# Reading nanobody mutants against LuxU

The target is LuxU, a bacterial phosphorelay protein. Its binding site here is a helical surface that mixes hydrophobic side chains with serines and glutamates. The binder is a 126-residue nanobody with three binding loops, CDR1 to CDR3. Every structure and binding outcome below is a computed prediction, not a measurement.

Target sequence: MDLLNKNKIDTLASEIGQENVPVLLGIFLSELASYEETLRGQEHGDSEYLKEVSHALKSSAASFGADKLCAKAIEIDSMVKLGLDMDVVAEHDDLQRLLKETRERYERLQPSSEA

Starting nanobody: QVQLQESGGGLVQPGSSLRLSCAASGFKFSYFFMHWVRQAPGKGPEWVSIIGNKGNITNYATSVKGRFSISRDNPSKTLYLQMNSLRPEDSAVYYCARLFVSEFLRIFVGRELDYRGQGTQVTVSS

This is the structural model for those sequences.
């Protein structure tokens, strides 16, 4: 299962037009960075936040071919919807790590953005 | 429940300025990137501007860059769009929303949007 599935990115590009990919990629990276920052600021995790982010990430990650992140988001979203006991601290840490890995991988698709 | 209420639109002449506001409630406003989208009669929706959760990251559609400025005030849970040098082609209903990629993607594939507010009408004509 891939951090970045190139075939899905190619499909996205063909559907929206190549010229729009940088805009959507920038928005995707910004969304991931926002979730990372919020999770980093939480001491013990927040089950309501994990629910909201996981629900949003299912679609975003699927659209961009972030298959590992999508699978994790589906797992968390399913646990919440089924009322299953969830180790909130463990899921928070796992999601935070995977968000960082996914964002770093997708940043390599951008043109150089030297500060 | 999530609520977003746009205001500040009106009928103005070309070259005028307007400031739109979006009052948010029912969610942790400072956790989310926000954006403005607009829709003119008979046209599909068009993204306008994006702002990060702290206000330090912004982006604009090419058609408005240099004329429009997005900002936010997290304590008052309010999003703003300053529109300067308005043109007739800026006439539209303007909506604010939380930024989710899946909903934003619908703009590019021509699908209907599920925006929550009533929007605010901006009309620029002589």
């Amino acid at each position: 299962m891939d951090l970045l599935n190139k075939n899905k990115i190619d499909t996205l590009a063909s559907e929206i037009g190549q010229e729009n990919v940088p805009v959507l990629l920038g928005i995707f990276l910004s969304e991931l960075a926002s979730y990372e920052e919020t999770l980093r600021g939480q001491e013990h995790g927040d089950s309501e936040y994990l629910k909201e982010v996981s629900h949003a990430l299912k679609s975003s990650a699927a659209s961009f071919g972030a298959d590992k992140l999508c699978a994790k988001a589906i797992e968390i979203d399913s646990m919440v919807k089924l009322g299953l006991d969830m180790d909130v601290v463990a899921e928070h840490d796992d999601l935070q790590r995977l968000l960082k890995e996914t964002r770093e991988r997708y940043e390599r698709l951008q043109p150089s953005s030297e500060a | 429940q999530v609520q977003l209420q746009e205001s500040g639109g009106g009928l103005v002449q070309p070259g005028s300025s307007l400031r739109l506001s979006c009052a948010a409630s029912g969610f942790k406003f400072s956790y989310f990137f926000m954006h403005w989208v607009r829709q003119a009669p008979g046209k599909g929706p068009e993204w306008v501007s994006i702002i990060g959760n702290k206000g330090n990251i912004t982006n604009y559609a090419t058609s408005v860059k240099g004329r429009f400025s997005i900002s936010r005030d997290n304590p008052s849970k309010t999003l703003y769009l300053q529109m300067n040098s308005l043109r007739p082609e800026d006439s539209a209903v303007y909506y604010c929303a939380r930024l989710f990629v899946s909903e934003f993607l619908r703009i590019f594939v021509g699908r209907e949007l599920d925006y929550r507010g009533q929007g605010t009408q901006v009309t620029v004509s002589s």

Numbering is sequential along each chain, not by an antibody scheme. Mutations are always in the binder, and each mutant is compared with the baseline, the best design so far.

## 1. Phe33→Arg, Val101→Ile, Leu105→Ile

Binder Phe33 rests on target Ser30 and Ser34, and binder Leu105 on target Leu24. Binder Val101 sits among target Ile27, Phe28, Glu31, Ser60 and Phe64, with a backbone hydrogen bond to Glu31. If we introduce these mutations, does predicted binding go down?

Result: Yes, it drops. No reliable pose emerges, so contacts cannot explain the loss.

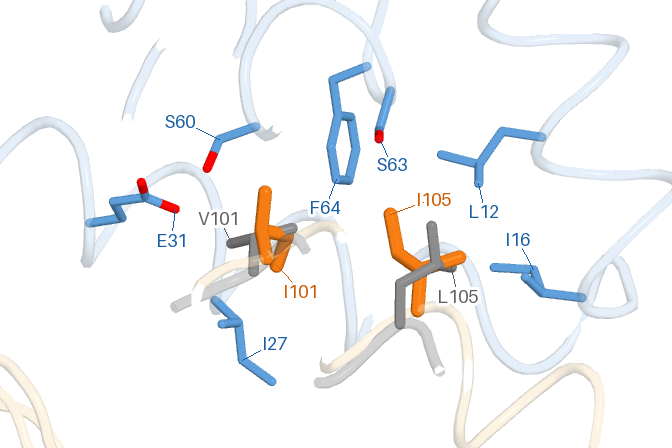
Val101→Ile and Leu105→Ile near target Leu12, Ile27 and Phe64, with old side chains gray, new ones orange and target residues blue. Each close-up shows one of several predicted models, with close polar atoms joined by dashes; the text goes by what most predictions agree on, which may be fewer bonds.

## 2. Phe32→Tyr, Lys54→Trp, Leu105→Tyr

In the binder, Phe32 touches target Glu52, Lys54 forms a salt bridge with target Glu37, and Leu105 meets target Leu24. Would these mutations strengthen the grip?

Result: No, the predicted grip weakens. The mutant's placement is uncertain, and no single mutation can be blamed.

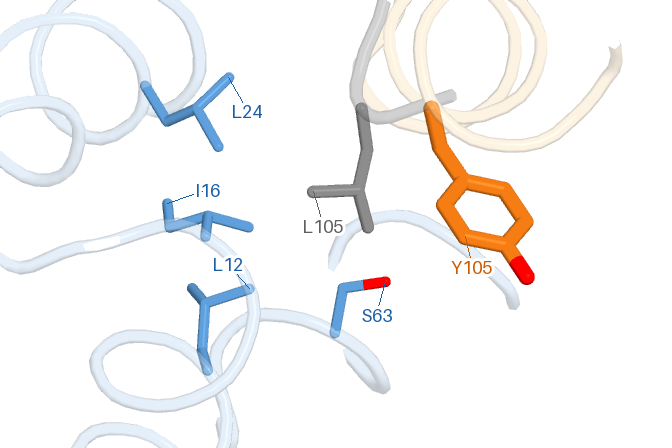
Leu105→Tyr, laid onto the baseline pose, near target Leu12, Ile16 and Leu24.

## 3. Phe32→Ser

Phe32 in CDR1 lies against target Glu52. How does serine here change binding?

Result: It leaves predicted binding about as is. The serine only grazes target Ser30, and the pose shifts, moving binder Tyr31 from target Thr38 and Tyr49 to Ser34 and Glu37. New contacts may offset the lost ones.

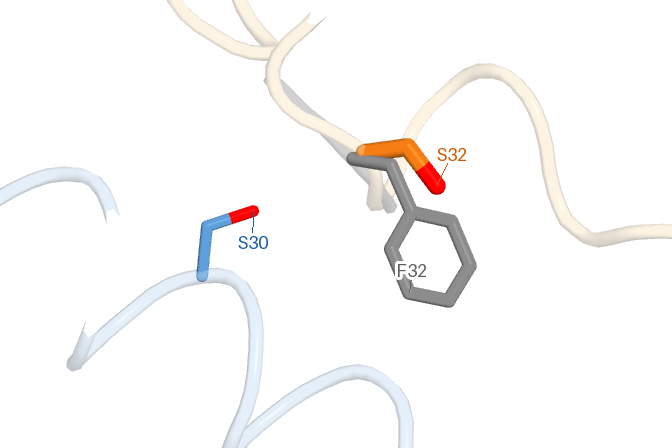
Phe32→Ser near target Ser30, with the old binder laid onto the new pose.

## 4. Phe33→Tyr, Asn53→Ser, Ser102→Phe

Binder Phe33 covers target Ser30 and Ser34, binder Asn53 brushes target Ser34 and Glu37, and binder Ser102 meets target Ser59. Is this mutant worth pursuing?

Result: No, it is predicted to bind worse. Without a dependable pose, the cause stays open.

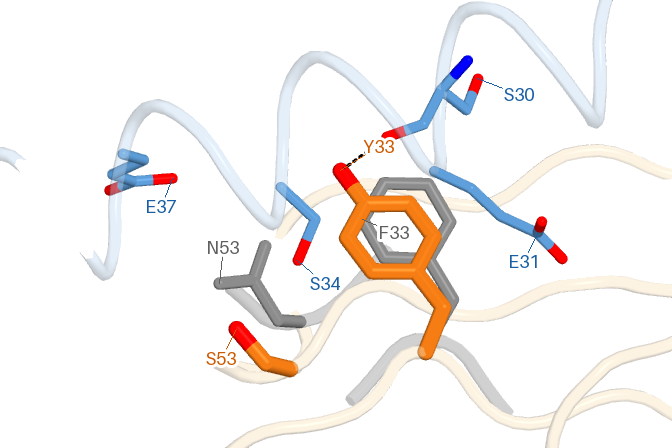
Phe33→Tyr and Asn53→Ser near target Ser30, Ser34 and Glu37.

## 5. Phe100→Pro

Phe100 in CDR3 leans on target Ala56. Does proline raise, lower or preserve binding?

Result: It roughly preserves predicted binding. Proline skims target Glu31, Ala56 and Ser60. Binder Leu99 and Val101 lose target Ile27, while binder Lys28 gains a salt bridge to target Glu48. The aromatic ring appears dispensable.

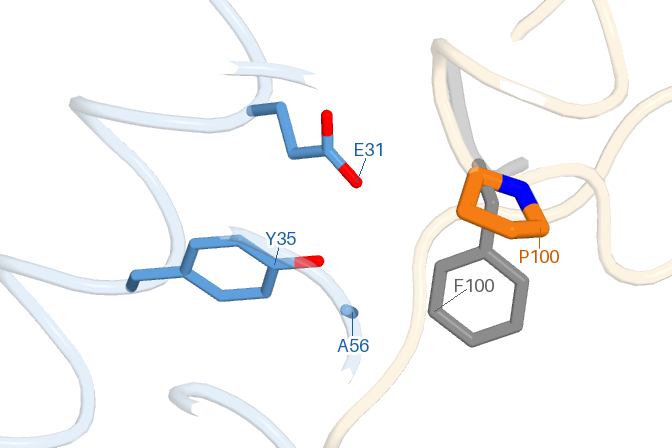
Phe100→Pro near target Glu31, Tyr35 and Ala56.

## 6. Phe108→Asn

Phe108 in CDR3 covers target Ile16, Asn20 and Leu24. If we introduce asparagine, does predicted binding go down?

Result: Yes, it drops, and no trustworthy pose remains. A small polar amide is probably a poor cover for this largely hydrophobic patch.

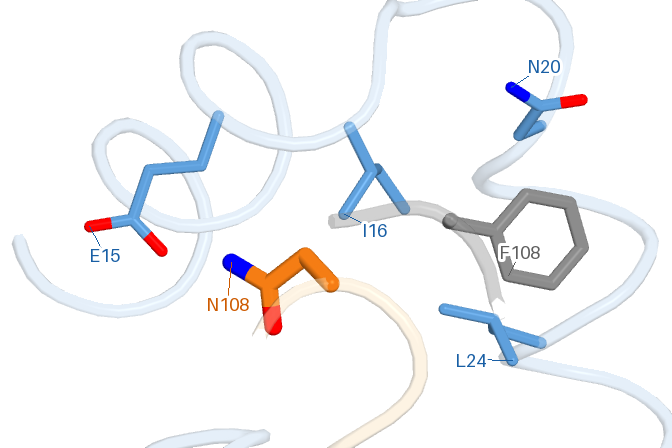
Phe108→Asn, laid onto the baseline pose, near target Ile16, Asn20 and Leu24.

## 7. Tyr31→Asn, Phe100→Met, Val101→Arg

Binder Tyr31 touches target Thr38 and Tyr49, binder Phe100 meets target Ala56, and binder Val101 occupies the pocket by target Phe28 and Phe64. Would these mutations strengthen the grip?

Result: No, the predicted grip weakens, and the pose is unresolved. Arginine's charge may suit that pocket badly, but its effect is not isolated.

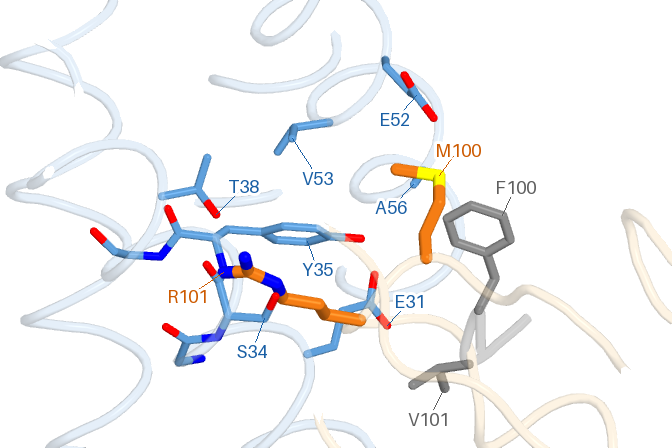
Val101→Arg and Phe100→Met, laid onto the baseline pose, near target Glu31, Tyr35 and Ala56.

## 8. Tyr31→Asp, Val101→Ile, Phe104→Lys

Binder Tyr31 contacts target Thr38 and Tyr49. In CDR3, Val101 sits in its pocket and Phe104 lies on target Leu24 and Ile27. How do these mutations change binding?

Result: They erode predicted binding, leaving no reliable pose. Placing lysine against hydrophobic residues is one possible cause.

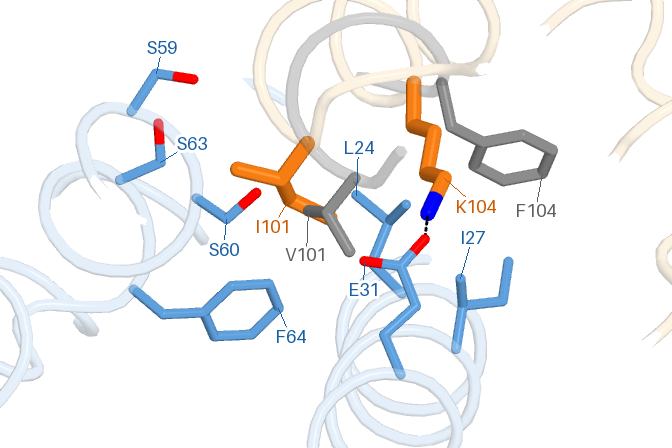
Val101→Ile and Phe104→Lys near target Leu24, Ile27 and Phe64.

## 9. Phe100→His

Binder Phe100 rests against target Ala56. Is the histidine mutant worth pursuing?

Result: Not for binding, which is predicted to stay about the same. Histidine lightly touches target Glu31, Tyr35 and Ala56, and binder Lys54 loses its packing against target Glu37. Again, phenylalanine seems to add little here.

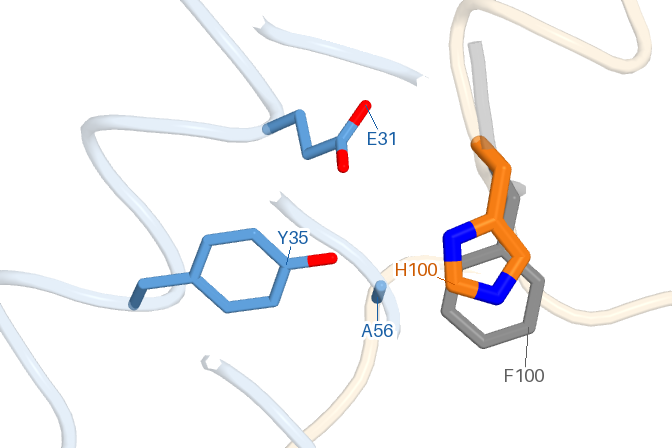
Phe100→His near target Glu31, Tyr35 and Ala56.

## 10. Lys54→Asn, Arg98→His, Phe108→Met

Binder Lys54 and Arg98 form salt bridges with target Glu37 and Glu52, respectively, and binder Phe108 covers the patch around target Ile16. Do these mutations raise, lower or preserve binding?

Result: They roughly preserve predicted binding. Both bridges vanish, and methionine only brushes target Asn20. The pose shifts, and new contacts, including binder His35 on target Ile27, may compensate.

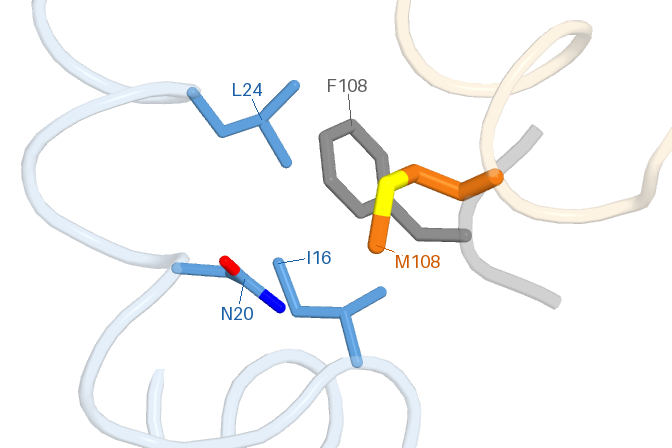
Phe108→Met near target Ile16, Asn20 and Leu24.

## 11. Tyr31→Arg

Tyr31 in CDR1 lies against target Thr38 and Tyr49. If we introduce arginine, does predicted binding go down?

Result: No, it holds about steady. In a shifted pose, arginine forms a salt bridge with target Glu37 and a backbone hydrogen bond to target Ser30. Losses elsewhere, such as binder Trp47 leaving target Val23, may cancel the benefit.

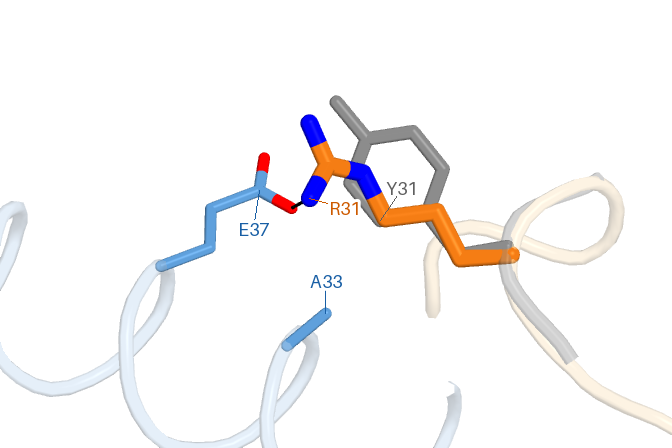
Tyr31→Arg near target Ala33 and Glu37, with the old binder laid onto the new pose.

## 12. Phe32→Tyr, Asn53→Pro, Val101→Phe

Binder Phe32 meets target Glu52, binder Asn53 grazes target Ser34 and Glu37, and binder Val101 sits by target Phe28 and Phe64. Would these mutations strengthen the grip?

Result: Yes, predicted binding strengthens, and all three pass into the new baseline. The pose shifts, and binder Phe101 contacts target Leu24, Ser60, Ser63 and Phe64, without valine's backbone bond to Glu31. The new tyrosine and proline only skim the target, while binder Ile57 gains target Ser30 and Ser34. The larger ring may fill the pocket better, though the credit cannot be assigned to one mutation.

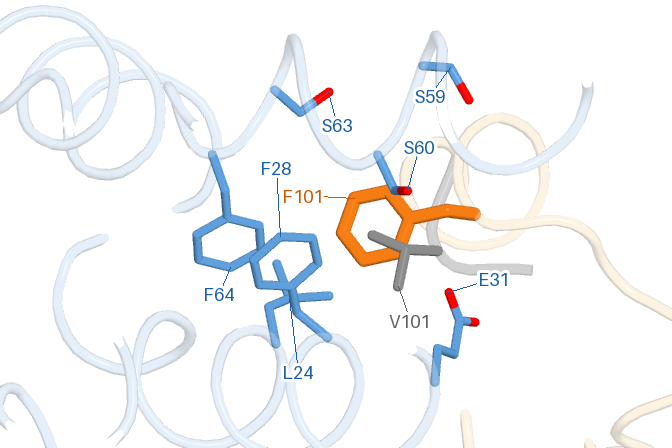
Val101→Phe near target Leu24, Phe28, Ser60 and Phe64.

## 13. Tyr31→His, Asn56→Gln, Leu105→Ile

Binder Tyr31 now rests on target Tyr49, binder Asn56 brushes target Glu37, and binder Leu105 spans target Leu12 and Leu24. How do these mutations change binding?

Result: They erode predicted binding. Histidine and glutamine find no stable partner, and isoleucine keeps only target Leu12. Binder Trp47 also loses target Ile27, so thinner packing is a plausible cause.

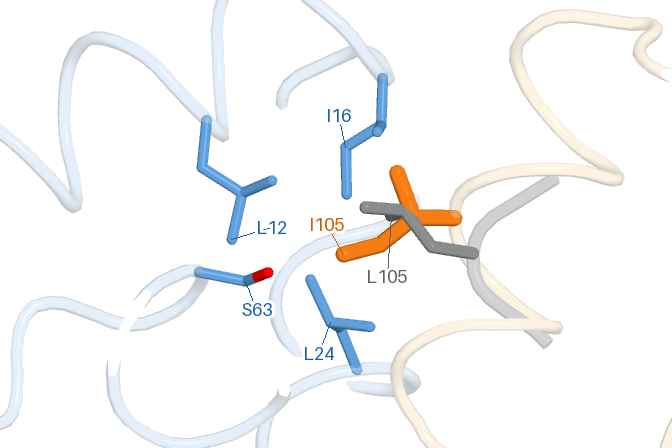
Leu105→Ile near target Leu12, Ile16 and Leu24.

## 14. Phe101→Asn

Binder Phe101 nestles among target Leu24, Ser60, Ser63 and Phe64. Is the asparagine mutant worth pursuing?

Result: No, it is predicted to bind far worse. Asparagine hydrogen-bonds to target Glu31 and Ser60 but gives up Leu24 and Phe64, and binder Phe108 loses target Ile16. Polar groups must shed water to make such bonds, which probably makes them a poor trade for hydrophobic burial.

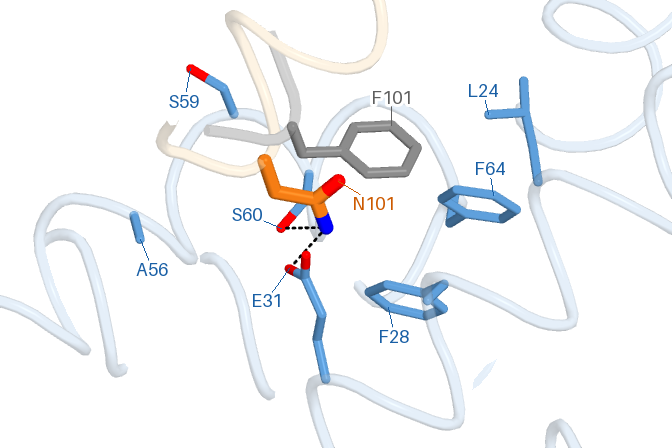
Phe101→Asn near target Leu24, Glu31, Ser60 and Phe64.

## 15. Pro53→Tyr, Asn56→His, Asn59→Leu

These CDR2 residues make only glancing contacts: Pro53 with target Ser34, Asn56 with target Glu37, and Asn59 with target Val23, Gly26 and Ile27. Do the mutations raise, lower or preserve binding?

Result: They lower predicted binding. Tyrosine hydrogen-bonds to target Glu37, histidine to target Ser30, and leucine meets target Val23. However, binder Trp47 and Ile57 lose target Val23 and Ser34, respectively. The contacts alone do not explain the decline.

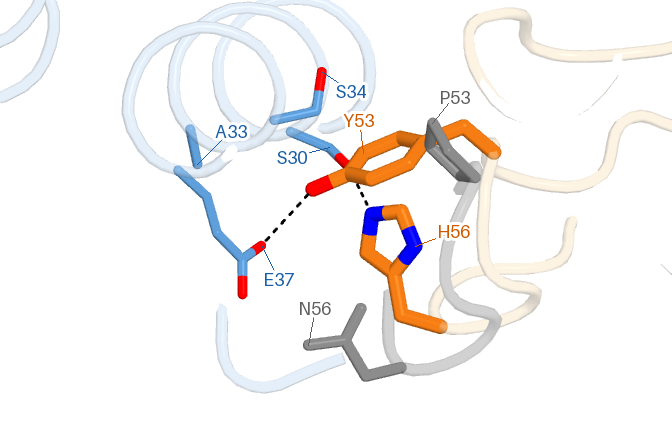
Pro53→Tyr and Asn56→His near target Ser30, Ser34 and Glu37.

## 16. Phe33→Lys

Phe33 in CDR1 lies across target Ser30, Glu31 and Ser34. If we introduce lysine, does predicted binding go down?

Result: Yes, it drops. Lysine touches only target Glu31 and forms no salt bridge. A broad ring probably covers this stretch of helix better than a thin, charged chain.

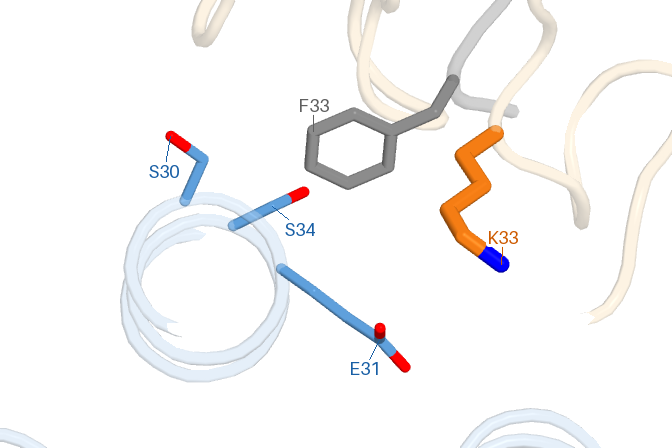
Phe33→Lys near target Ser30, Glu31 and Ser34.

## 17. Phe100→Met

Binder Phe100 still leans on target Ala56. Would methionine strengthen the grip?

Result: Yes, predicted binding strengthens greatly, and this mutant becomes the baseline. Methionine only grazes target His55, Ala56 and Ser59, and binder Ile57 loses target Ser30 and Ser34. Binder Phe101, however, gains a backbone hydrogen bond to target Ser59, so a flexible neighbor may let it settle. Methionine also appears in the unfavorable mutant 7, but there it accompanies binder Asn31 and Arg101.

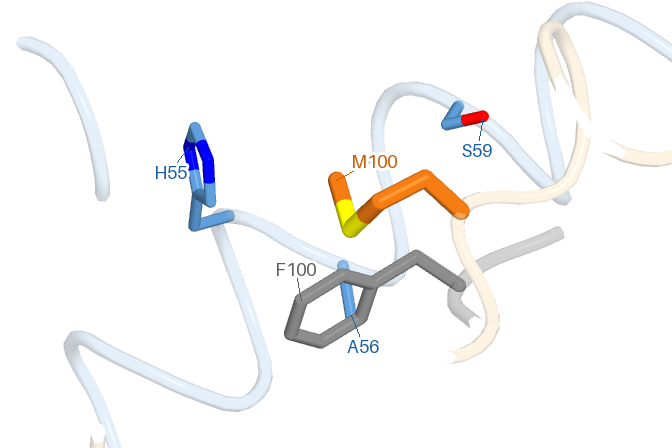
Phe100→Met near target His55, Ala56 and Ser59.

## The best design and what LuxU wants

The best design carries Phe32→Tyr, Asn53→Pro, Phe100→Met and Val101→Phe. It is predicted to bind far better than the start, with a confidently modelled interface.

Final nanobody: QVQLQESGGGLVQPGSSLRLSCAASGFKFSYYFMHWVRQAPGKGPEWVSIIGPKGNITNYATSVKGRFSISRDNPSKTLYLQMNSLRPEDSAVYYCARLMFSEFLRIFVGRELDYRGQGTQVTVSS

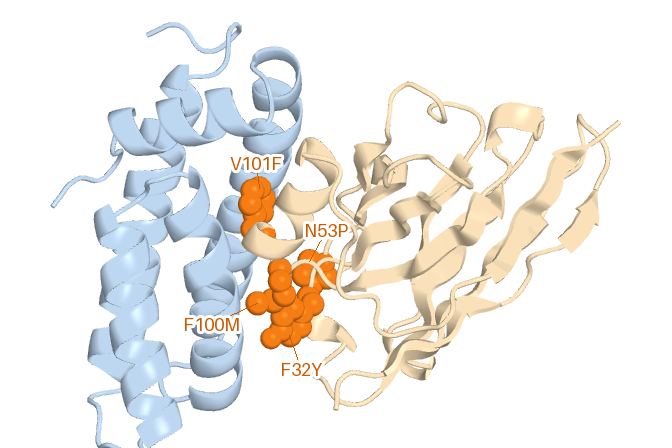
The final complex, with the target pale blue, the binder pale orange and side chains that differ from the start as orange spheres.

The predictions favor a hydrophobic CDR3, centered on binder Phe101 against target Leu24, Phe28, Ser59, Ser60 and Phe64, with flexible Met100 beside it in the loop. Binder Phe104, Leu105, Phe108 and Val109 together cover target Leu12, Ile16, Leu24 and Ile27, while the small binder Ser102 hydrogen-bonds to target Ser59.

Elsewhere, they favor a ring at binder position 33, with binder Trp47 and Ile50 resting on target Ile27. At the acidic edge, binder Lys28, Tyr32 and Lys54 pair with target Glu48, Glu52 and Glu37, respectively. This edge appears more forgiving, since positions 31, 32 and 54 tolerate some changes in the starting design.

The predictions argue against asparagine at binder positions 101 and 108, lysine at 33, and assuming that extra hydrogen bonds will repay lost hydrophobic packing.